# Reshaping a minibinder against a calponin-homology domain protein

The starting design was an 82-residue helical minibinder set against a calponin-homology (CH) domain-containing protein from Cryptophyceae.

Target sequence: MKSGESAEAAAGRTISPGAYEGQYTGSDEEVARAWISEVTGEKLEGPLQECLKSGVVLCKLVNRIKSNSILRINTGPMPFPQRENVNAFCEAARSMGVPDKDNFTTADLFDNRNFKQVLVCIFSFGRQCYFAPGWNGPCLGRPEMAKLGPSRSFGRNDSK

Starting binder: PSDSDFSPEDQELLRRTAREILSDPELRAIFDFALEQPPEVRRNLINFVLAEEAGQNIFNHIPDLDLAAARLRELVAELAAQ

Backbone model:
Amino acid sequence: MKSGESAEAAAGRTISPGAYEGQYTGSDEEVARAWISEVTGEKLEGPLQECLKSGVVLCKLVNRIKSNSILRINTGPMPFPQRENVNAFCEAARSMGVPDKDNFTTADLFDNRNFKQVLVCIFSFGRQCYFAPGWNGPCLGRPEMAKLGPSRSFGRNDSK
Amino acid sequence: PSDSDFSPEDQELLRRTAREILSDPELRAIFDFALEQPPEVRRNLINFVLAEEAGQNIFNHIPDLDLAAARLRELVAELAAQ
Repeated sequence: MKSGESAEAAAGRTISPGAYEGQYTGSDEEVARAWISEVTGEKLEGPLQECLKSGVVLCKLVNRIKSNSILRINTGPMPFPQRENVNAFCEAARSMGVPDKDNFTTADLFDNRNFKQVLVCIFSFGRQCYFAPGWNGPCLGRPEMAKLGPSRSFGRNDSK
Repeated sequence: PSDSDFSPEDQELLRRTAREILSDPELRAIFDFALEQPPEVRRNLINFVLAEEAGQNIFNHIPDLDLAAARLRELVAELAAQ
């Protein structure tokens, strides 16, 4: 079964690489690490939650996919600016087509309350990258055809 | 576009992919939708369609995905007429 329906429909409990994704193998965390590292150029060593906690890498990920999406990334060590980074990522993911059910709260990542939900969002975001104009690098999963029919595509102008 | 725009390996991939598009309704739907998209989105979706058959990402292997999309359309039309 090579469709993405099993992992994505299962609300992100387990997301397995398919033949299309050939260069990313392993657990969901290992796959997400490899993809984010390739897109951002960041070396992500140790627990992925700790690598992503400040939101800096996630904001860089968005900006690689769609330039200038997040204009200010807070690089200092203080918790409030870091939570702002994480929130900025969550808002960018929503604007790029990640449905609310796949998104996460700042506490899910920053307080490590539900890192599985963070992974669900990363894979959902990776699927949306197929529709990002100007992105010609790797994506995760398969394009979701049900979302291709509505006016929800990037750059679509269905309201006049 | 002509076959001479592609290596023999890529020519074979394009032909296999065209056959799969004709035999797989889901792949055909993605392909048809891709042809109606702006070039940047079309390239991403055409890469997906070709990579599915190739078993690997092909952005770095086929340097001109616009030509590949045009050639696929020609091949699908040719094979459908048989």

The binder's third helix supplied most of the interface. Its Val41, Leu45 and Phe48 covered a patch formed by target Tyr20, Tyr130, Phe131, Pro133 and Pro143, while Asn44 hydrogen-bonded to the target backbone and Glu52 formed a salt bridge with target Arg142. From the second helix, Ile30 and Phe33 rested on target Met145 and Leu148.

All structures and outcomes here were computed, not measured in a lab. Each round changed the best design so far, called the reference. Residues belong to the binder unless marked as the target's.

## Round 1: Leu45Glu, Phe48Trp, Phe59Pro

With these changes, the binder's predicted hold loosened. The variant could not be placed reliably, so its contacts are unknown. Leu45 had lain against target Phe131 and Pro143, probably a poor setting for a charge, though any of the changes could be responsible.

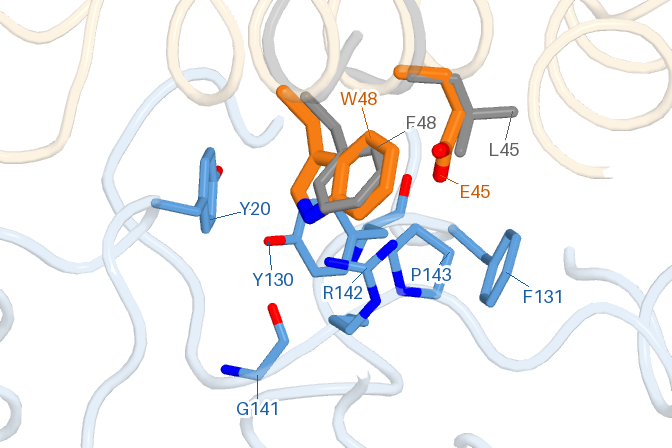
Phe48Trp and Leu45Glu near target Tyr20, Tyr130, Phe131 and Pro143, with old side chains gray, new ones orange and target residues blue. Throughout, dashed lines are the polar contacts of just the one model drawn; the text follows the consensus of the predictions, so the two can differ.

## Round 2: Ala29Glu, Asn44Arg, Phe48Arg

Against the reference, this variant's modelled binding was judged worse. Again, no dependable pose emerged. The arginines may have disrupted Asn44's hydrogen bonds and Phe48's aromatic packing with target Tyr20 and Tyr130.

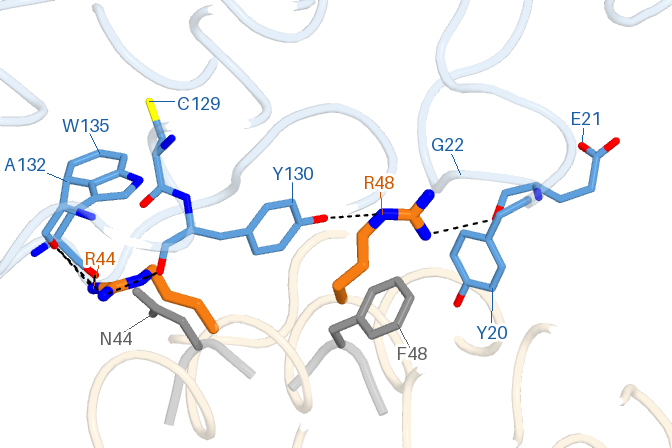
Asn44Arg and Phe48Arg with target Tyr20, Tyr130, Ala132 and Trp135.

## Round 3: Ala29Arg

Ala29Arg sent predicted binding sharply upward, and the variant became the reference. On the second helix, alanine had grazed target Met145, and arginine only brushed target Met145 and Leu148.

The gain may instead reflect an accompanying shift in pose, which brought Glu26 onto target Met145. There were apparent costs: Glu52 approached the like-charged target Glu21, Asn44 lost its bond to target Ala132, and Phe59 left target Asn136.

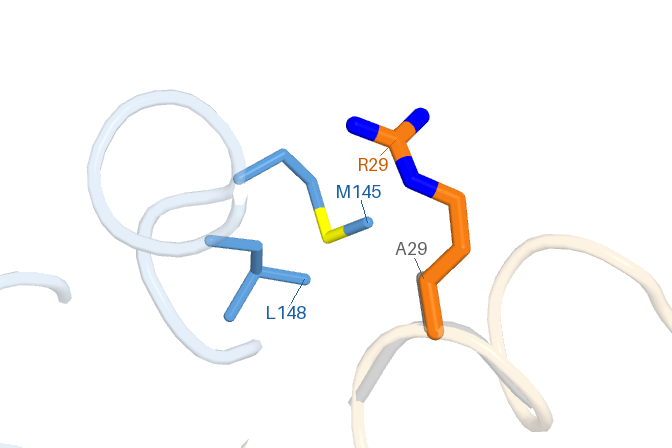
Ala29Arg beside target Met145 and Leu148.

## Round 4: Val49Ile

Owing to Val49Ile, the modelled complex weakened greatly. Neither side chain made lasting contact with the target from this third-helix position. The binder moved, but the contacts do not explain the loss.

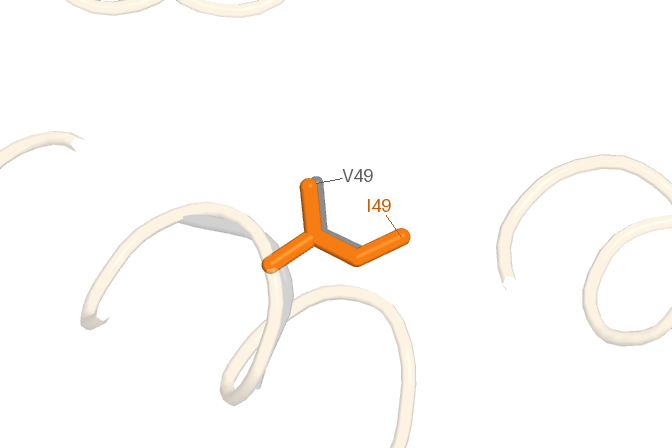
Val49Ile, with no target residue close enough to draw.

## Round 5: Gln11Arg, Glu52Gln, Phe59Tyr

The prediction classed this trio as affinity-reducing. Gln52 removed the like-charge pairing with target Glu21, kept a hydrogen bond to its backbone and packed against target Tyr20, which looks favorable. However, loop residue 59 traded packing on target Ile15 for a faint touch on target Asn136, possibly outweighing that relief. Position 11 stayed off the interface.

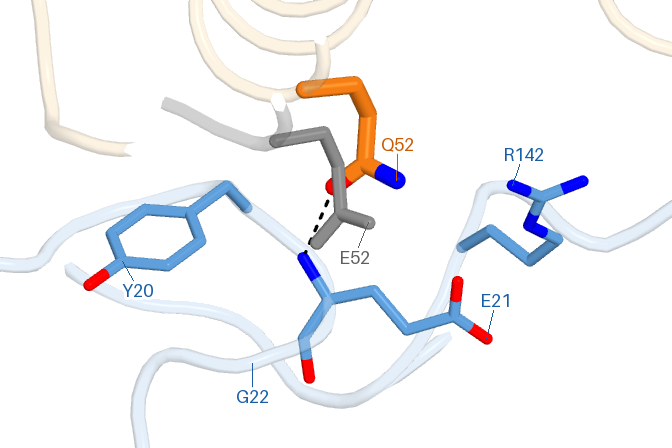
Glu52Gln with target Tyr20, Glu21 and Arg142.

## Round 6: Asn44Arg, Asn57Pro, Asn60Ser

Predicted binding after these changes was far worse than the reference's. In a shifted pose, Arg44 kept the hydrogen bond to target Trp135 but merely leaned on target Tyr130. Pro57, lacking a backbone NH, lost the backbone bond to target Tyr20, and Ser60 gave up a marginal contact. The missing hydrogen bonds are a plausible cause.

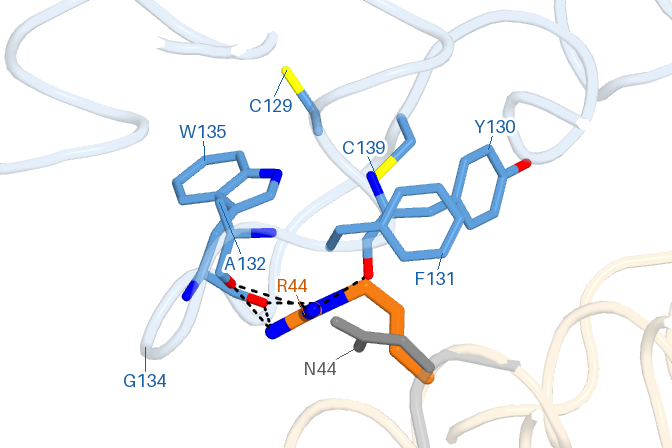
Asn44Arg among target Tyr130, Phe131, Ala132 and Trp135.

## Round 7: Phe59Tyr

With Phe59Tyr alone, the computed grip slackened. The ring moved from target Ile15 to target Asn136 as the binder repositioned. Losing a nonpolar partner may have mattered, even though Asn44 regained its bond to target Ala132.

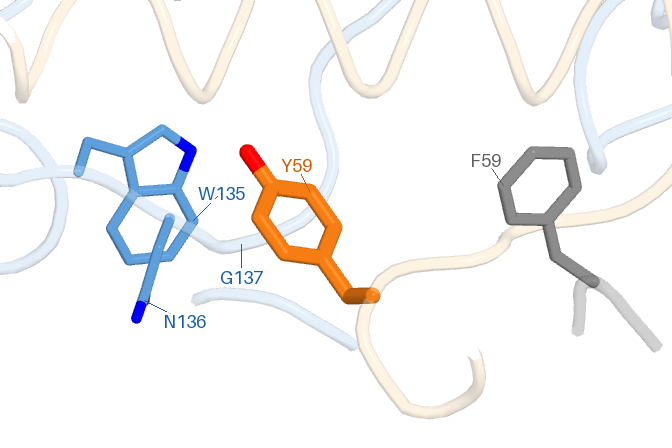
Phe59Tyr near target Trp135, Asn136 and Gly137.

## Round 8: Glu52Gln, Phe59Tyr, Asn60Asp

This variant was predicted to bind better than the reference, and all three changes were carried forward. Gln52 again relieved the charge conflict with target Glu21. Tyr59 now lay against target Pro17, Gly18 and Asn136, while Asp60 skimmed target Pro17. The binder resettled, with Asn47 and Asn57 bonding to the backbone of target Ala19 and Gly18, although Asn44 lost its bond to target Tyr130.

Closer engagement of the target loop around Gly18 probably helped. Round 5 shared two of these changes, so the difference lay in adding Asn60Asp, omitting Gln11Arg, or both.

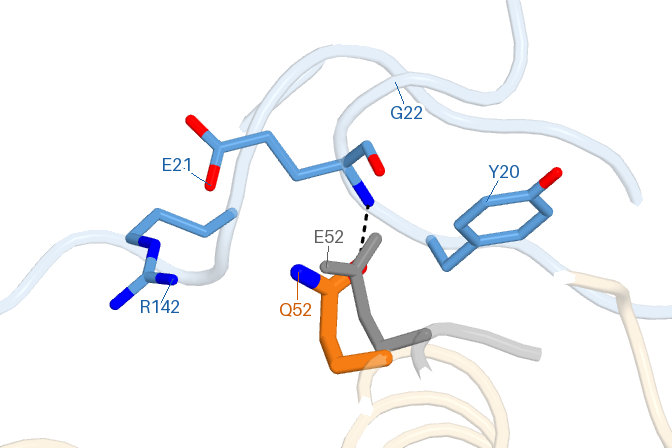
Glu52Gln alongside target Tyr20, Glu21, Gly22 and Arg142.

## Round 9: Glu20Arg

Glu20Arg moved predicted binding downward. This first-helix position had no stable target contact before or after. Elsewhere, Val41 left target Pro133, and Gln52 lost its packing on target Tyr20 and its bond to target Glu21, suggesting an indirect effect of the charge reversal.

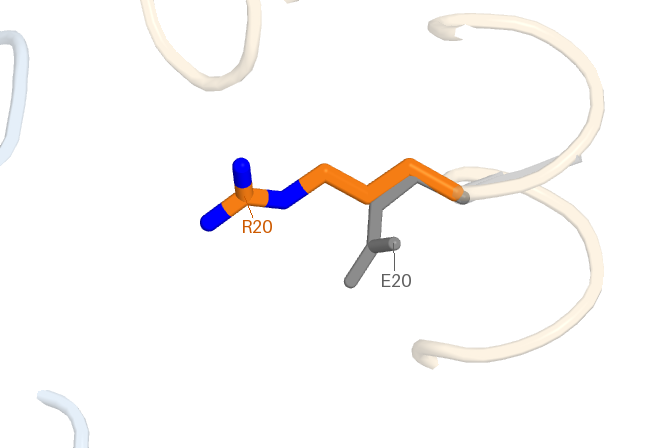
Glu20Arg, with no target residue within drawing range.

## Round 10: Glu20Arg, Glu36Gln, Val49Ile

These changes together strengthened the modelled complex, which became the reference. None of the three sites steadily touched the target. Arg29, however, settled against target Leu148 and Ser151 and hydrogen-bonded to the backbone of target Gly149, which may explain the gain. Arginine suits such a spot, having a long stem for packing and a tip that donates hydrogen bonds.

Glu20Arg and Val49Ile had each hurt alone, the latter in an older reference. Glu36Gln was never tried separately, so the credit belongs to the combination.

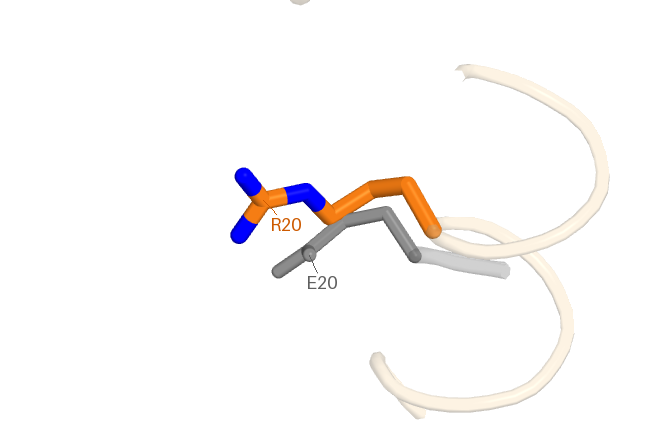
The Glu20Arg site, with no target residue near enough to show.

## Round 11: Asn47Phe, Phe48Tyr, Asn57Ser

This set was predicted to reduce affinity. Tyr48 kept phenylalanine's packing partners and added a hydrogen bond to target Glu21, and Phe47 spread over target Pro17, Gly18 and Ala19. Yet positions 47, 52 and 57 all lost their bonds to that loop's backbone, and the added contacts apparently could not compensate.

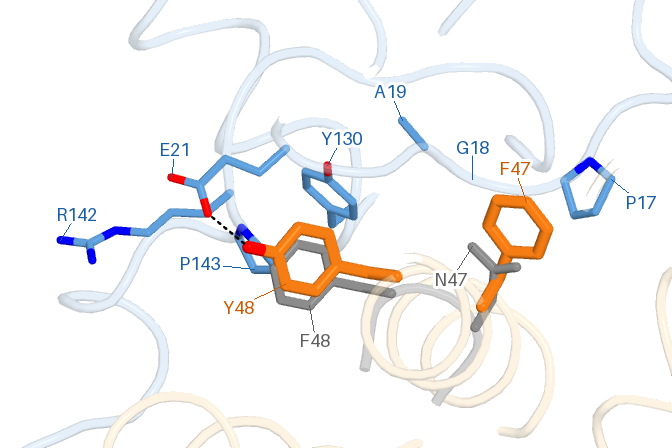
Phe48Tyr and Asn47Phe with target Pro17, Ala19, Glu21 and Tyr130.

## Round 12: Phe48Tyr, Gln52Ile, Gln56Trp

Computed binding after these changes fell far below the reference's. Tyr48 retained the same neighbors, and bulky Trp56 reached target Glu5, Pro17, Gly22 and Gln23. Ile52 rested on target Tyr20, but its side chain could not hydrogen-bond to target Glu21. As the pose changed, Asn47 and Asn57 also lost their bonds. Again, packing seemed a poor substitute for polar anchoring.

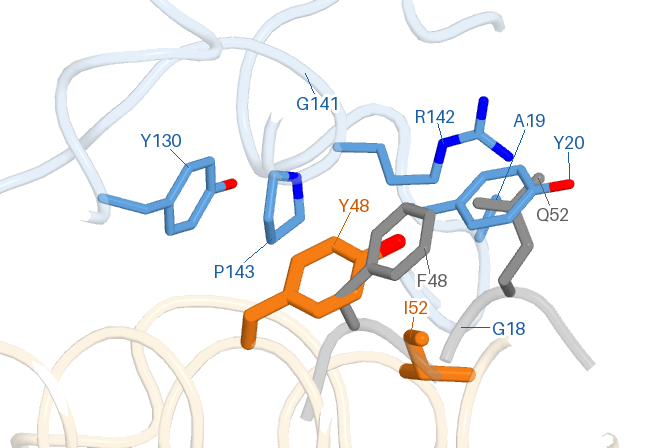
Phe48Tyr and Gln52Ile near target Tyr20, Tyr130, Arg142 and Pro143.

## Round 13: Val41Thr, Gln52Glu, Gln56Lys

With this trio, the predicted hold loosened greatly. Val41 had packed against target Phe131 and Pro133, whereas the more polar threonine made only glancing contacts, as did Lys56. Glu52 exchanged the bond to target Glu21 for a salt bridge with target Arg142. The binder shifted and Asn47 and Asn57 lost their hydrogen bonds, so the bridge probably could not offset the combined losses.

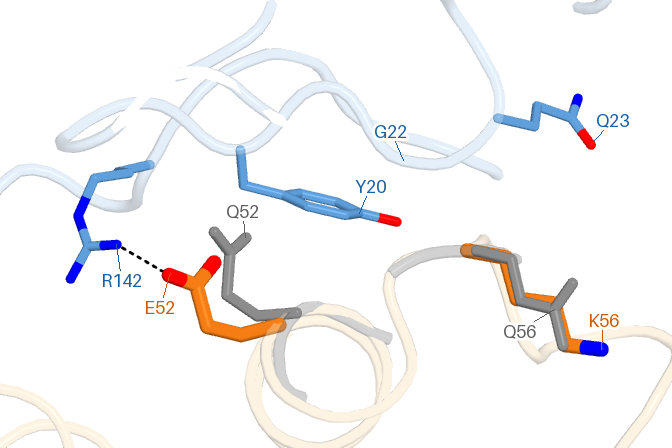
Gln52Glu and Gln56Lys with target Tyr20, Gly22, Gln23 and Arg142.

## Round 14: Glu40Tyr

The Glu40Tyr variant's modelled binding was judged far worse than the reference's. Both side chains met target Pro133 from the third helix, so the damage appears indirect. Farther along the interface, Asn47 lost its bond to target Ala19, and Asn57 and Tyr59 lost their respective bond and packing with target Pro17.

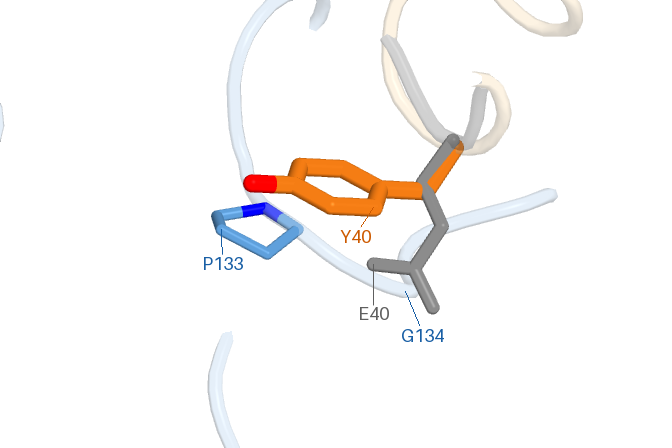
Glu40Tyr beside target Pro133 and Gly134.

## Round 15: Leu27Val, Arg29Leu, Leu45Met

These changes drove predicted binding steeply downward, leaving no trustworthy pose to inspect. Leucine's side chain could not reproduce Arg29's bond to target Gly149, and methionine may have fitted target Phe131 and Pro143 less well than Leu45. Leu27 had only grazed target Arg142. Their effects cannot be separated.

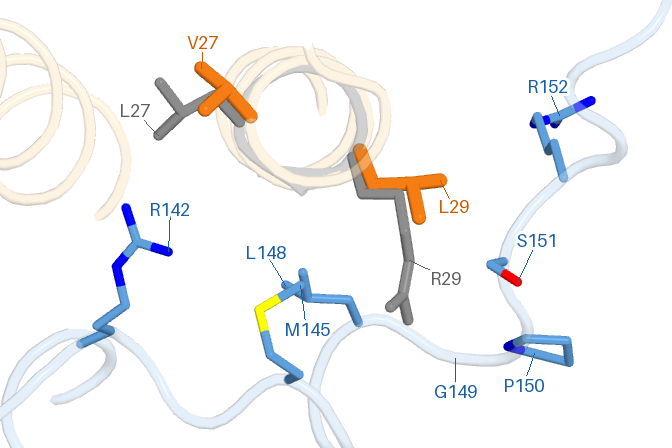
Arg29Leu and Leu27Val with target Arg142, Met145, Leu148, Gly149 and Ser151.

## The final design

The best design came from round 10 and was predicted to bind far better than the start. It carried Glu20Arg, Ala29Arg, Glu36Gln, Val49Ile, Glu52Gln, Phe59Tyr and Asn60Asp.

Final binder: PSDSDFSPEDQELLRRTARRILSDPELRRIFDFALQQPPEVRRNLINFILAQEAGQNIYDHIPDLDLAAARLRELVAELAAQ

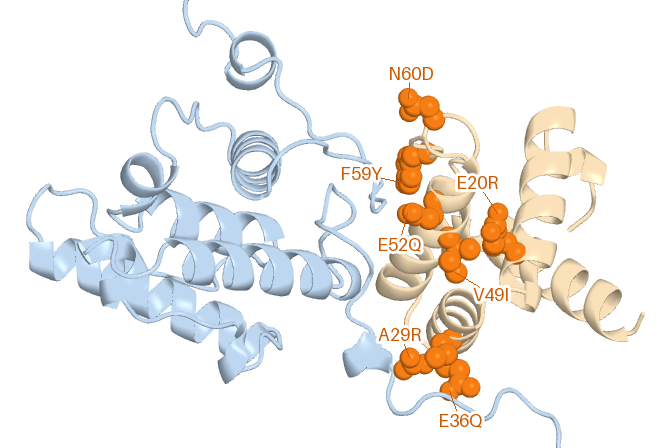
The whole final complex, with the target pale blue, the binder pale orange and side chains that differ from the start as orange spheres.

## What this target wants

The predictions favor a nonpolar center: Ile30, Phe33, Val41 and Leu45 over target Phe131, Pro133, Pro143, Met145 and Leu148, with Phe48's ring against target Tyr20 and Tyr130. Beside it, they favor arginine at 29, the only change that helped on its own, and the best model pairs Glu26 with target Arg142.

They also favor neutral amides that bond to exposed backbone: Asn44 to target Tyr130 and Trp135, and Asn47, Gln52 and Asn57 to target Ala19, Glu21 and Pro17. Tyr59 packs beside them, but was favored only in combination.

Variants fared worse when they put charge in the center, replaced those amides or placed tyrosine at 40, though most of that evidence comes from grouped changes. Even positions off the interface moved the predictions, so each change is best judged in the design that will carry it.